Side chains at the interface of a minibinder and hydrogenase 2 maturation protease

The target is hydrogenase 2 maturation protease: MKRYNGTLILGIGNYLMGDEGIGVHVARVLEEEELPDGVDVLDGGTGGFYLLEYFELYKHVILVDATLDGNAPGTIRLIKPRFAADFPPAMSTHDIGLKDLVSALQVLGKMPEIDLFVVSIESVQQQGIELTAKIASVVPDIIKEIKCLLHLNDEILAEPPFGNLVNMP

The starting design is a 67-residue minibinder: QRLPDPAGNRPRSRRRIRRTLAQLEARYREVIAELEAQGGDDPDGIALAEEIASLITKMRRYLAENP

The site centres on two helical stretches of the target, where the hydrophobic Phe49, Tyr50, Leu52, Ala104, Val107 and Leu108 lie alongside the charged Glu53, Glu56 and Asp100. The binder's second and third helices cover this surface, while its first helix reaches toward target Asp40, Leu42 and Tyr54.

Every structure and binding effect here is a computed prediction, not an experimental finding. Each trial is compared with the parent, meaning the best design so far.

Q: Pro4, in the binder's first helix, only grazes target Tyr54. How does Pro4→Glu alter the interaction?

A: The predicted interaction is about the same, so the parent stays. Glu4 also just grazes that ring, and binder Ser13 loses its hydrogen bond to target Glu53 at no apparent cost.

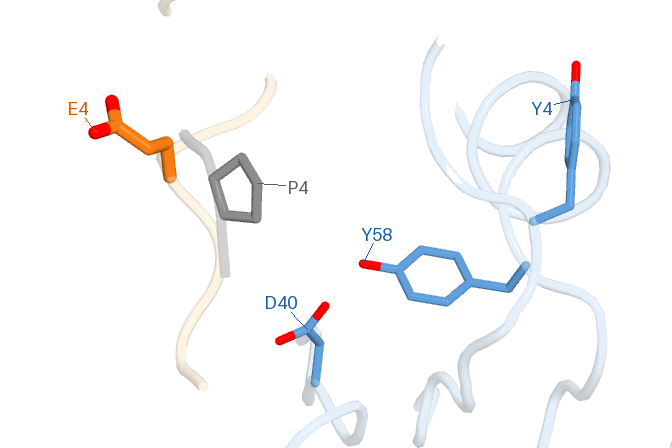
Pro4→Glu near target Tyr4, Asp40 and Tyr58, with the old side chain gray, the new one orange and target residues blue. Only one of the repeated predictions is pictured each time, with dashes for its possible hydrogen bonds; the discussion ignores those that don't recur across predictions.

Q: Leu55, in the binder's third helix, rests against target Asp100, Ser103 and Ala104. Does Leu55→Met weaken the interaction?

A: Yes, it is predicted to, and the parent stays. Methionine cannot be placed reliably, so there are no contacts to explain the loss. Branched leucine may simply fit better than a longer, flexible chain.

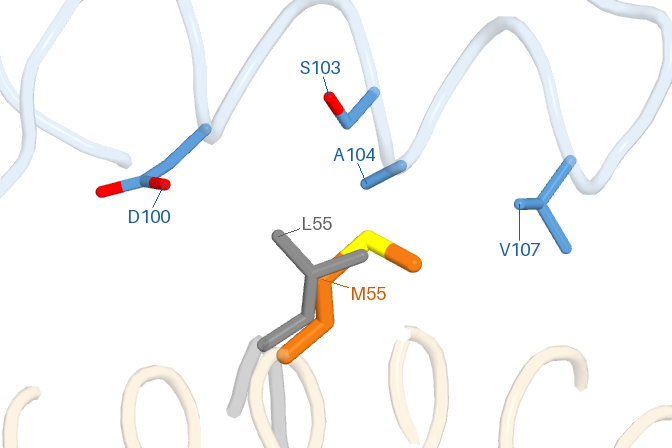
Leu55→Met with target Asp100, Ser103, Ala104 and Val107.

Q: Binder Pro4 brushes target Tyr54, while Arg16, in the second helix, lies against target Glu53 and forms a salt bridge with Glu56. Is Pro4→Arg + Arg16→His bad news for binding?

A: No, good news: predicted binding rises, and this becomes the parent. Arg4 forms a salt bridge with target Glu31, and His16 touches target Leu52 and Glu53 while hydrogen-bonding to Glu56. Binder Glu51 gains a hydrogen bond to target Ser103, and binder Tyr62 reaches target Gly48. Either the new charge pair or the histidine's fit could be responsible.

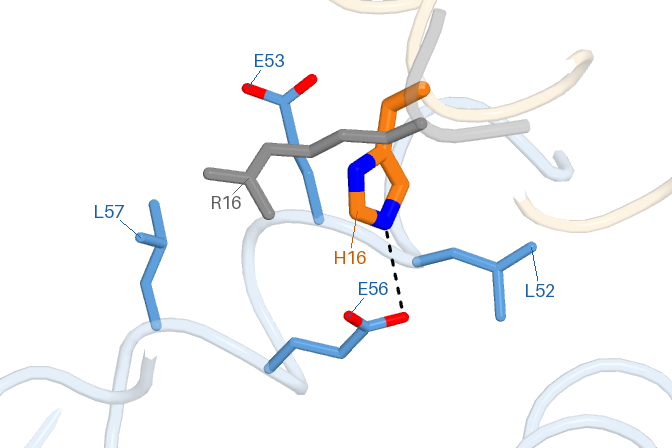
Arg16→His with target Leu52, Glu53, Glu56 and Leu57.

Q: Thr20, in the binder's second helix, touches target Leu52. Lys58, in the third, lies along target Phe49 and Ile96 and pairs with the charge of Asp100. What does Thr20→Tyr + Lys58→Thr do to the interaction?

A: The modelled interaction is diminished, and neither mutation is kept. Tyr20 touches target Leu52 and hydrogen-bonds to Glu56 and the Glu53 backbone, but binder His16 loses its hold on target Leu52 and Glu56. Thr58 keeps only target Phe49. Competition with His16, the missing salt bridge, or both may outweigh the gains.

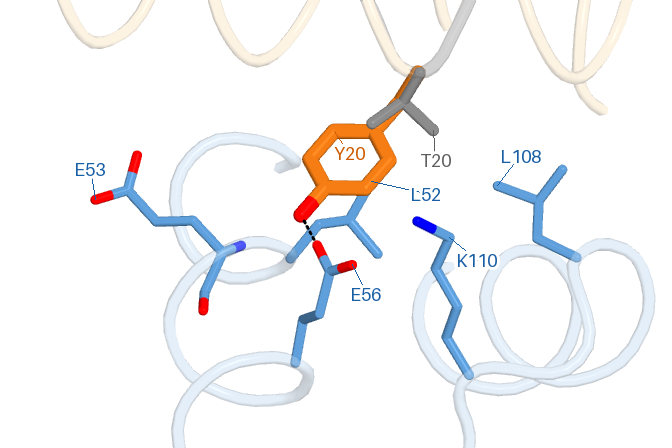
Thr20→Tyr with target Leu52, Glu53, Glu56, Leu108 and Lys110.

Q: Arg27, in the binder's second helix, scarcely reaches target Val107. Does Arg27→Phe weaken the interaction?

A: Yes, the computed interaction weakens, so the parent stands. Phe27 settles against target Val107, but binder Leu24 loses that same contact. The ring seems to displace a neighbour's packing instead of adding to it.

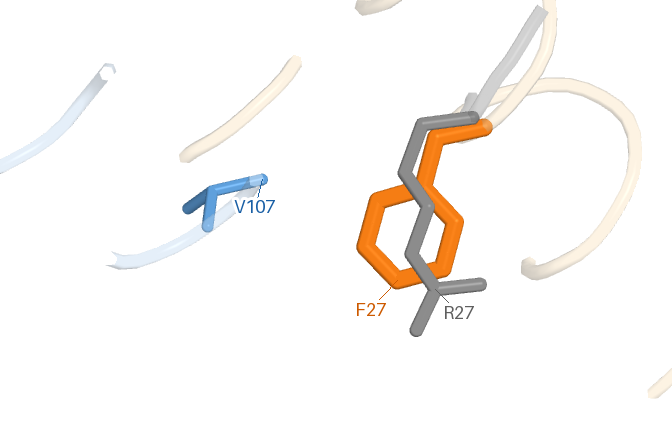
Arg27→Phe beside target Val107.

Q: Ile17, in the binder's second helix, sits against target Phe49. Frankly, is Ile17→Trp bad news?

A: Yes, predicted binding suffers badly, and isoleucine stays. No trustworthy pose emerges for the tryptophan. It may be too bulky for the space beside Phe49, though that is only an inference.

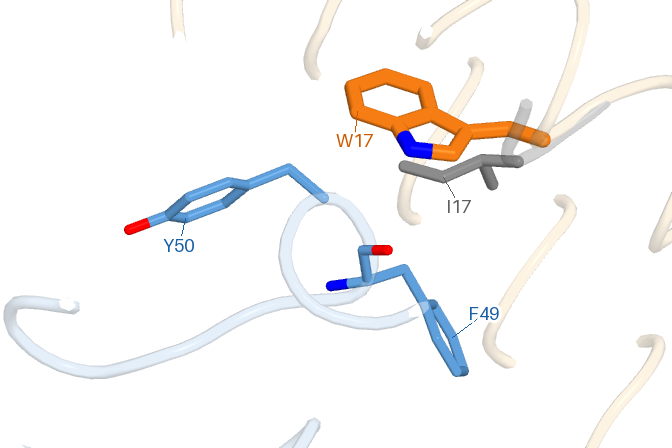
Ile17→Trp with target Phe49 and Tyr50.

Q: Binder Arg4 pairs with target Glu31, and Leu24, in the second helix, meets target Val107 and Leu108. How does Arg4→Ala + Leu24→Phe change the interaction?

A: It is predicted to diminish, and the pair is dropped. Ala4 has no lasting partner. Phe24 adds target Ala104 to leucine's contacts, but binder Gln23 loses its hydrogen bond to target Lys110, and binder His16 leaves target Leu52. The cost could come from the lost salt bridge or from the ring shifting its helix.

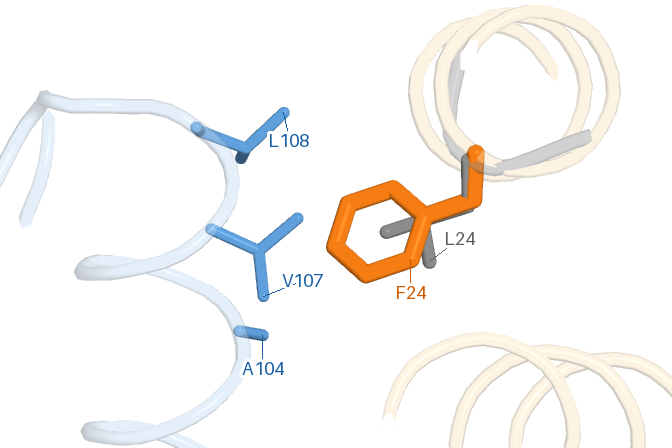
Leu24→Phe with target Ala104, Val107 and Leu108, the old binder laid onto the new pose.

Q: Binder Thr20 rests on target Leu52. Does Thr20→Glu loosen the interaction?

A: Yes, modelled binding is weaker, so threonine remains. Glu20 touches target Leu52 and Leu108 and forms a salt bridge with Lys110, but it also sits near the like charge of target Glu56. Binder Gln23 loses its bond to Lys110 and, as with Tyr20, binder His16 comes off Leu52. Larger residues here probably disturb their neighbours, and repulsion may add to the cost.

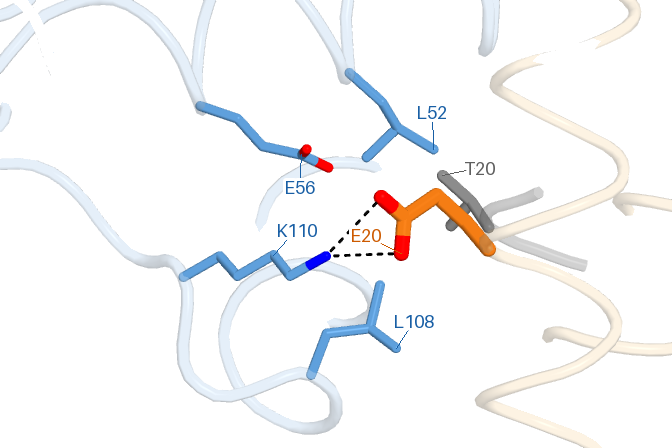
Thr20→Glu with target Leu52, Glu56, Leu108 and Lys110.

Q: Ser13, in the binder's second helix, touches target Tyr50. Is Ser13→Trp bad news for binding?

A: No, binding is predicted to rise, and Trp13 joins the parent. It lies against the same tyrosine, while binder Ala7 also gains contact with that ring and binder Met59 reaches target Leu52. The broad indole likely buries more of the aromatic surface than serine can.

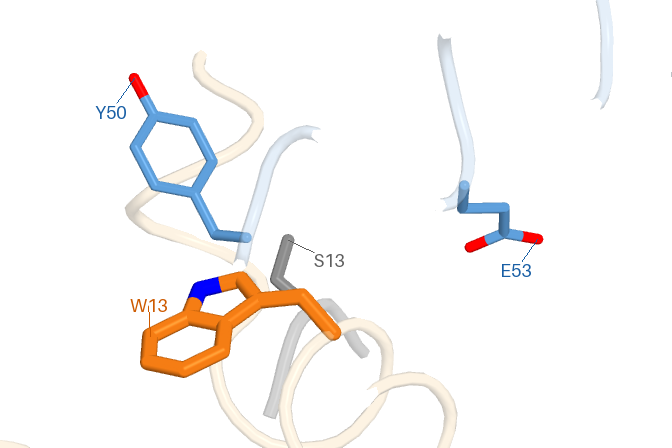
Ser13→Trp with target Tyr50 and Glu53.

Q: Ala7, in the binder's first helix, now contacts target Tyr50. How does Ala7→Glu affect the interaction?

A: It leaves the computed interaction essentially unaltered and is not carried forward. Glu7 keeps the tyrosine contact, and a new salt bridge between binder Arg2 and target Glu31 brings no evident benefit.

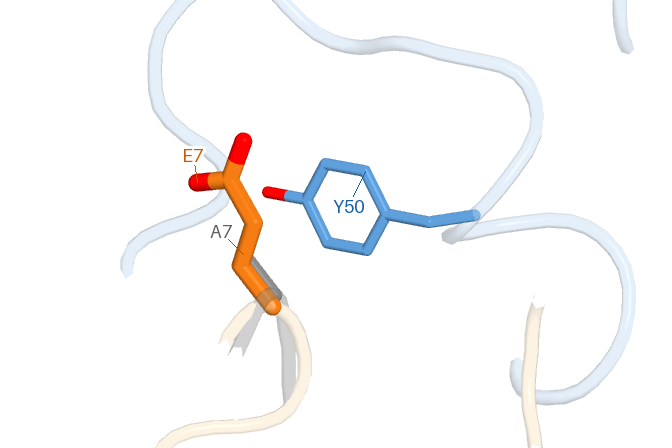
Ala7→Glu beside target Tyr50.

Q: Binder Ala7 touches target Tyr50, and Tyr62, in the third helix, covers target Gly48 and Phe49. Does Ala7→Phe + Tyr62→Ile weaken the interaction?

A: Yes, the predicted loss is large, and the parent stays. Phe7 finds no stable contact, and Ile62 keeps only target Phe49. Binder Lys58 loses Phe49, and binder Met59 loses target Leu52. Thinner packing over this hydrophobic patch is a plausible cause, but neither mutation can be blamed alone.

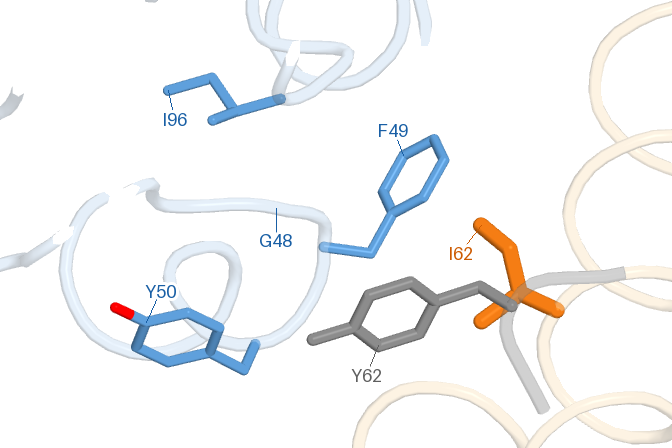
Tyr62→Ile with target Gly48, Phe49, Tyr50 and Ile96.

Q: Leu48, in the binder's third helix, just brushes target Val107. Does Leu48→Arg spell trouble for binding?

A: No, the prediction is neutral, and the parent is unchanged. Arg48 makes no persistent target contact, while binder Arg27 now leans on Val107. Position 48 appears to be peripheral.

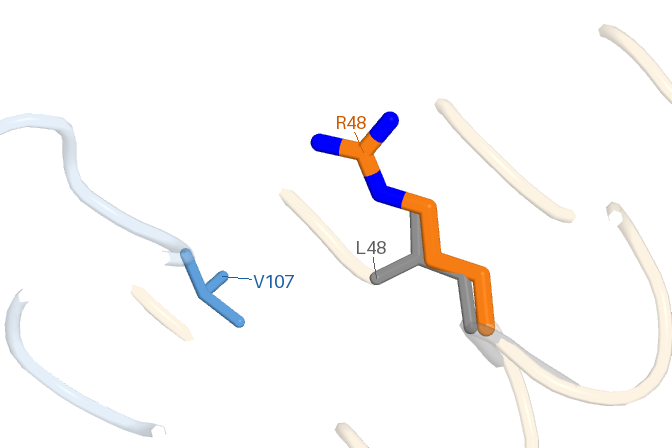
Leu48→Arg beside target Val107.

Q: Return to binder Ile17, against target Phe49. How does Ile17→Ala alter the interaction?

A: The modelled interaction is greatly diminished, so isoleucine stays. Ala17 has no steady hold on the target, and binder Ala7 and Met59 lose target Tyr50 and Leu52, respectively. Since tryptophan also fares badly, this spot seems to need a hydrophobic side chain of intermediate size.

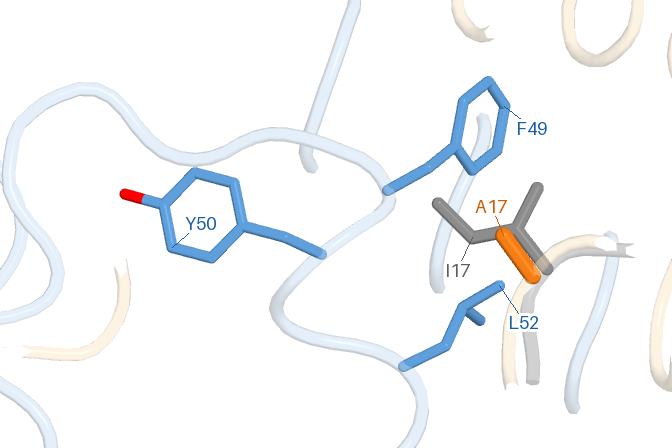
Ile17→Ala with target Phe49, Tyr50 and Leu52.

Q: Arg12, in the binder's second helix, forms a salt bridge with target Glu53, and binder Leu55 meets target Asp100, Ser103 and Ala104. Does Arg12→Asn + Leu55→Asn weaken the interaction?

A: Yes, predicted binding falls sharply, and both are discarded. Asn12 has no regular partner. Asn55 touches Ala104 and hydrogen-bonds to Ser103 but leaves Asp100. That bond probably cannot repay the combined loss of a charge pair and leucine's nonpolar surface.

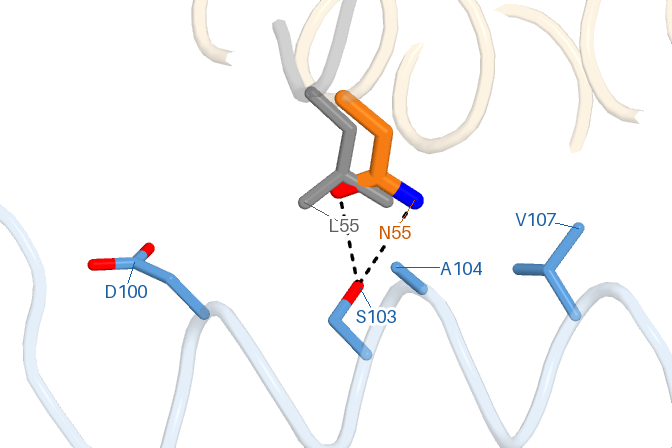
Leu55→Asn with target Asp100, Ser103, Ala104 and Val107.

Q: Pro6, in the binder's first helix, nestles against target Leu42, Tyr50 and Tyr54. Honestly, is Pro6→Phe bad news?

A: No, good news: computed binding rises, and Phe6 enters the parent. Its ring touches only Tyr54, but the backbones of binder Leu3 and Ala7 now hydrogen-bond to that tyrosine, and Leu3 reaches target Tyr58. Replacing the rigid proline may let the whole segment settle more favorably.

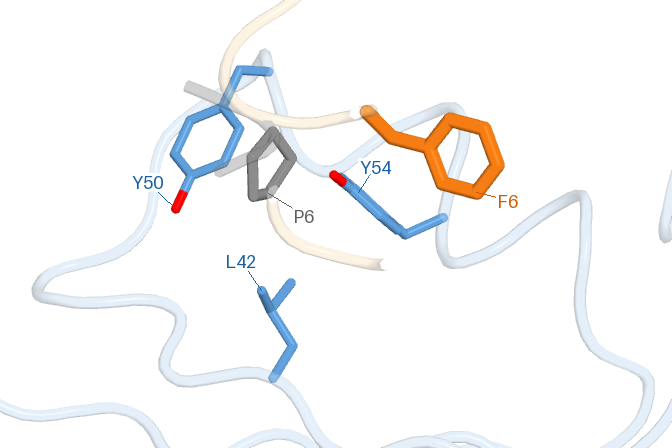
Pro6→Phe with target Leu42, Tyr50 and Tyr54.

Q: Gln1, in the binder's opening loop, skims target Val41, while binder Leu55 lies on target Asp100, Ser103 and Ala104. What does Gln1→Val + Leu55→Tyr do to the interaction?

A: It is predicted to be much diminished, and the parent holds. Val1 only grazes target Val39 and Asp40, and Tyr55 keeps Ser103 and Ala104 but loses Asp100. Binder Leu3 gives up its backbone bond to target Tyr54, and binder Leu24 leaves target Val107. A poor fit at 55 would agree with the other replacements there, though Val1 may contribute.

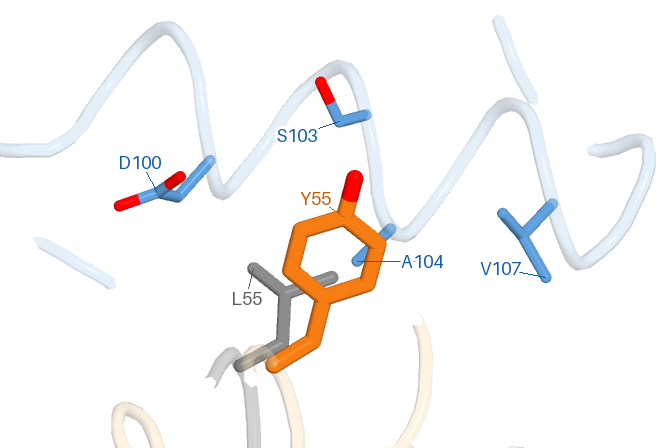
Leu55→Tyr with target Asp100, Ser103, Ala104 and Val107.

Q: Binder His16 touches target Leu52 and Glu53 and hydrogen-bonds to Glu56. Binder Lys58 lies along target Phe49 and forms a salt bridge with Asp100. Does His16→Met + Lys58→His weaken the interaction?

A: Yes, modelled binding is far weaker, and neither is kept. Met16 retains only Glu53. His58 touches both of lysine's partners, but its link to Asp100 becomes a hydrogen bond. Poorer pairing with the target's acidic residues, at either position or both, is the likely cost.

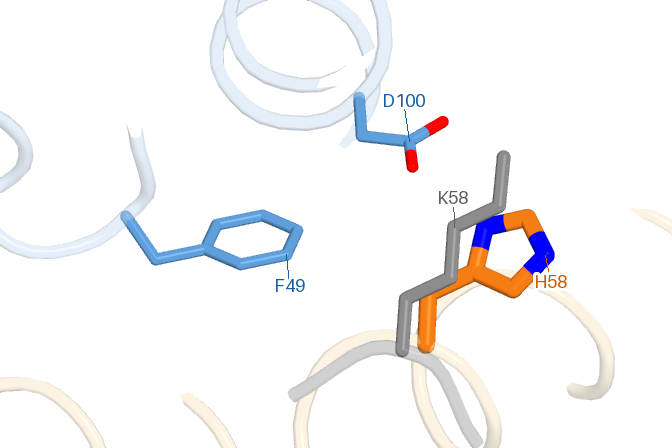
Lys58→His with target Phe49 and Asp100.

Q: Binder Phe6 rests on target Tyr54, and binder Leu24 on target Val107 and Leu108. Is Phe6→Trp + Leu24→Trp bad news for binding?

A: Yes, binding is expected to suffer greatly, so the parent stays. Neither tryptophan can be positioned with confidence. Excess bulk is a reasonable guess, but no contacts show where the trouble lies.

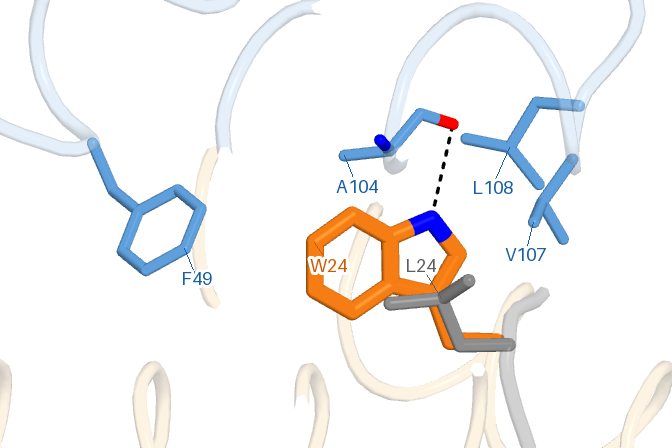
Leu24→Trp with target Phe49, Ala104, Val107 and Leu108.

Q: Binder Arg4 still forms its salt bridge with target Glu31. How does Arg4→Pro alter the interaction?

A: The predicted interaction hardly changes, and the parent keeps arginine. Pro4 touches target Leu57. The backbones of binder Pro4 and Phe6 hydrogen-bond to target Tyr54, while that of binder Leu3 lets go. Either these contacts compensate for the salt bridge, or it contributes little in this parent.

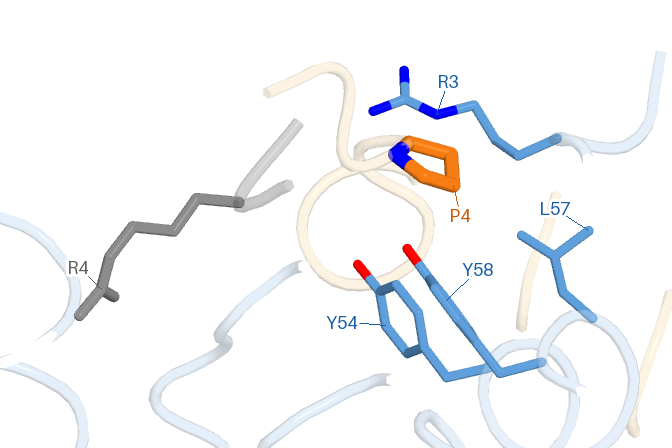
Arg4→Pro with target Arg3, Tyr54, Leu57 and Tyr58, the old binder laid onto the new pose.

The best design overall carries Pro4→Arg + Pro6→Phe + Ser13→Trp + Arg16→His. It is predicted to bind far better than the start, and its interface is modelled with confidence.

Its sequence is: QRLRDFAGNRPRWRRHIRRTLAQLEARYREVIAELEAQGGDDPDGIALAEEIASLITKMRRYLAENP

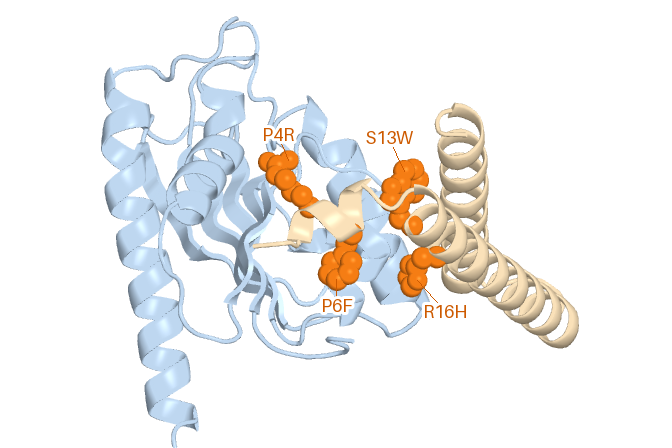
The whole final complex, target pale blue and binder pale orange, with side chains that differ from the start as orange spheres.

So what does this target want? At the centre, the predictions favor medium-sized, branched hydrophobic side chains: binder Ile17 against target Phe49, and binder Leu55 against target Asp100, Ser103 and Ala104. They also support keeping binder Leu24 on target Val107 and Leu108, and binder Tyr62 over target Gly48 and Phe49, although that evidence comes from paired mutations. Added aromatic rings are favored at binder positions 13 and 6, where tryptophan meets target Tyr50 and phenylalanine meets target Tyr54.

Around this core, the favored design matches the target's charges with binder Arg12 at target Glu53, His16 at target Glu56, Gln23 at target Lys110 and Lys58 at target Asp100, though their separate contributions are not isolated. Binder positions 4 and 48 look more tolerant, and position 7 accepts alanine or glutamate.

The predictions argue against greatly shrinking or enlarging binder Ile17, replacing Leu55, adding bulk at positions 20, 24 or 27, and placing an acid beside target Glu56. A new contact often brings no predicted gain when a neighbour loses its own in the exchange.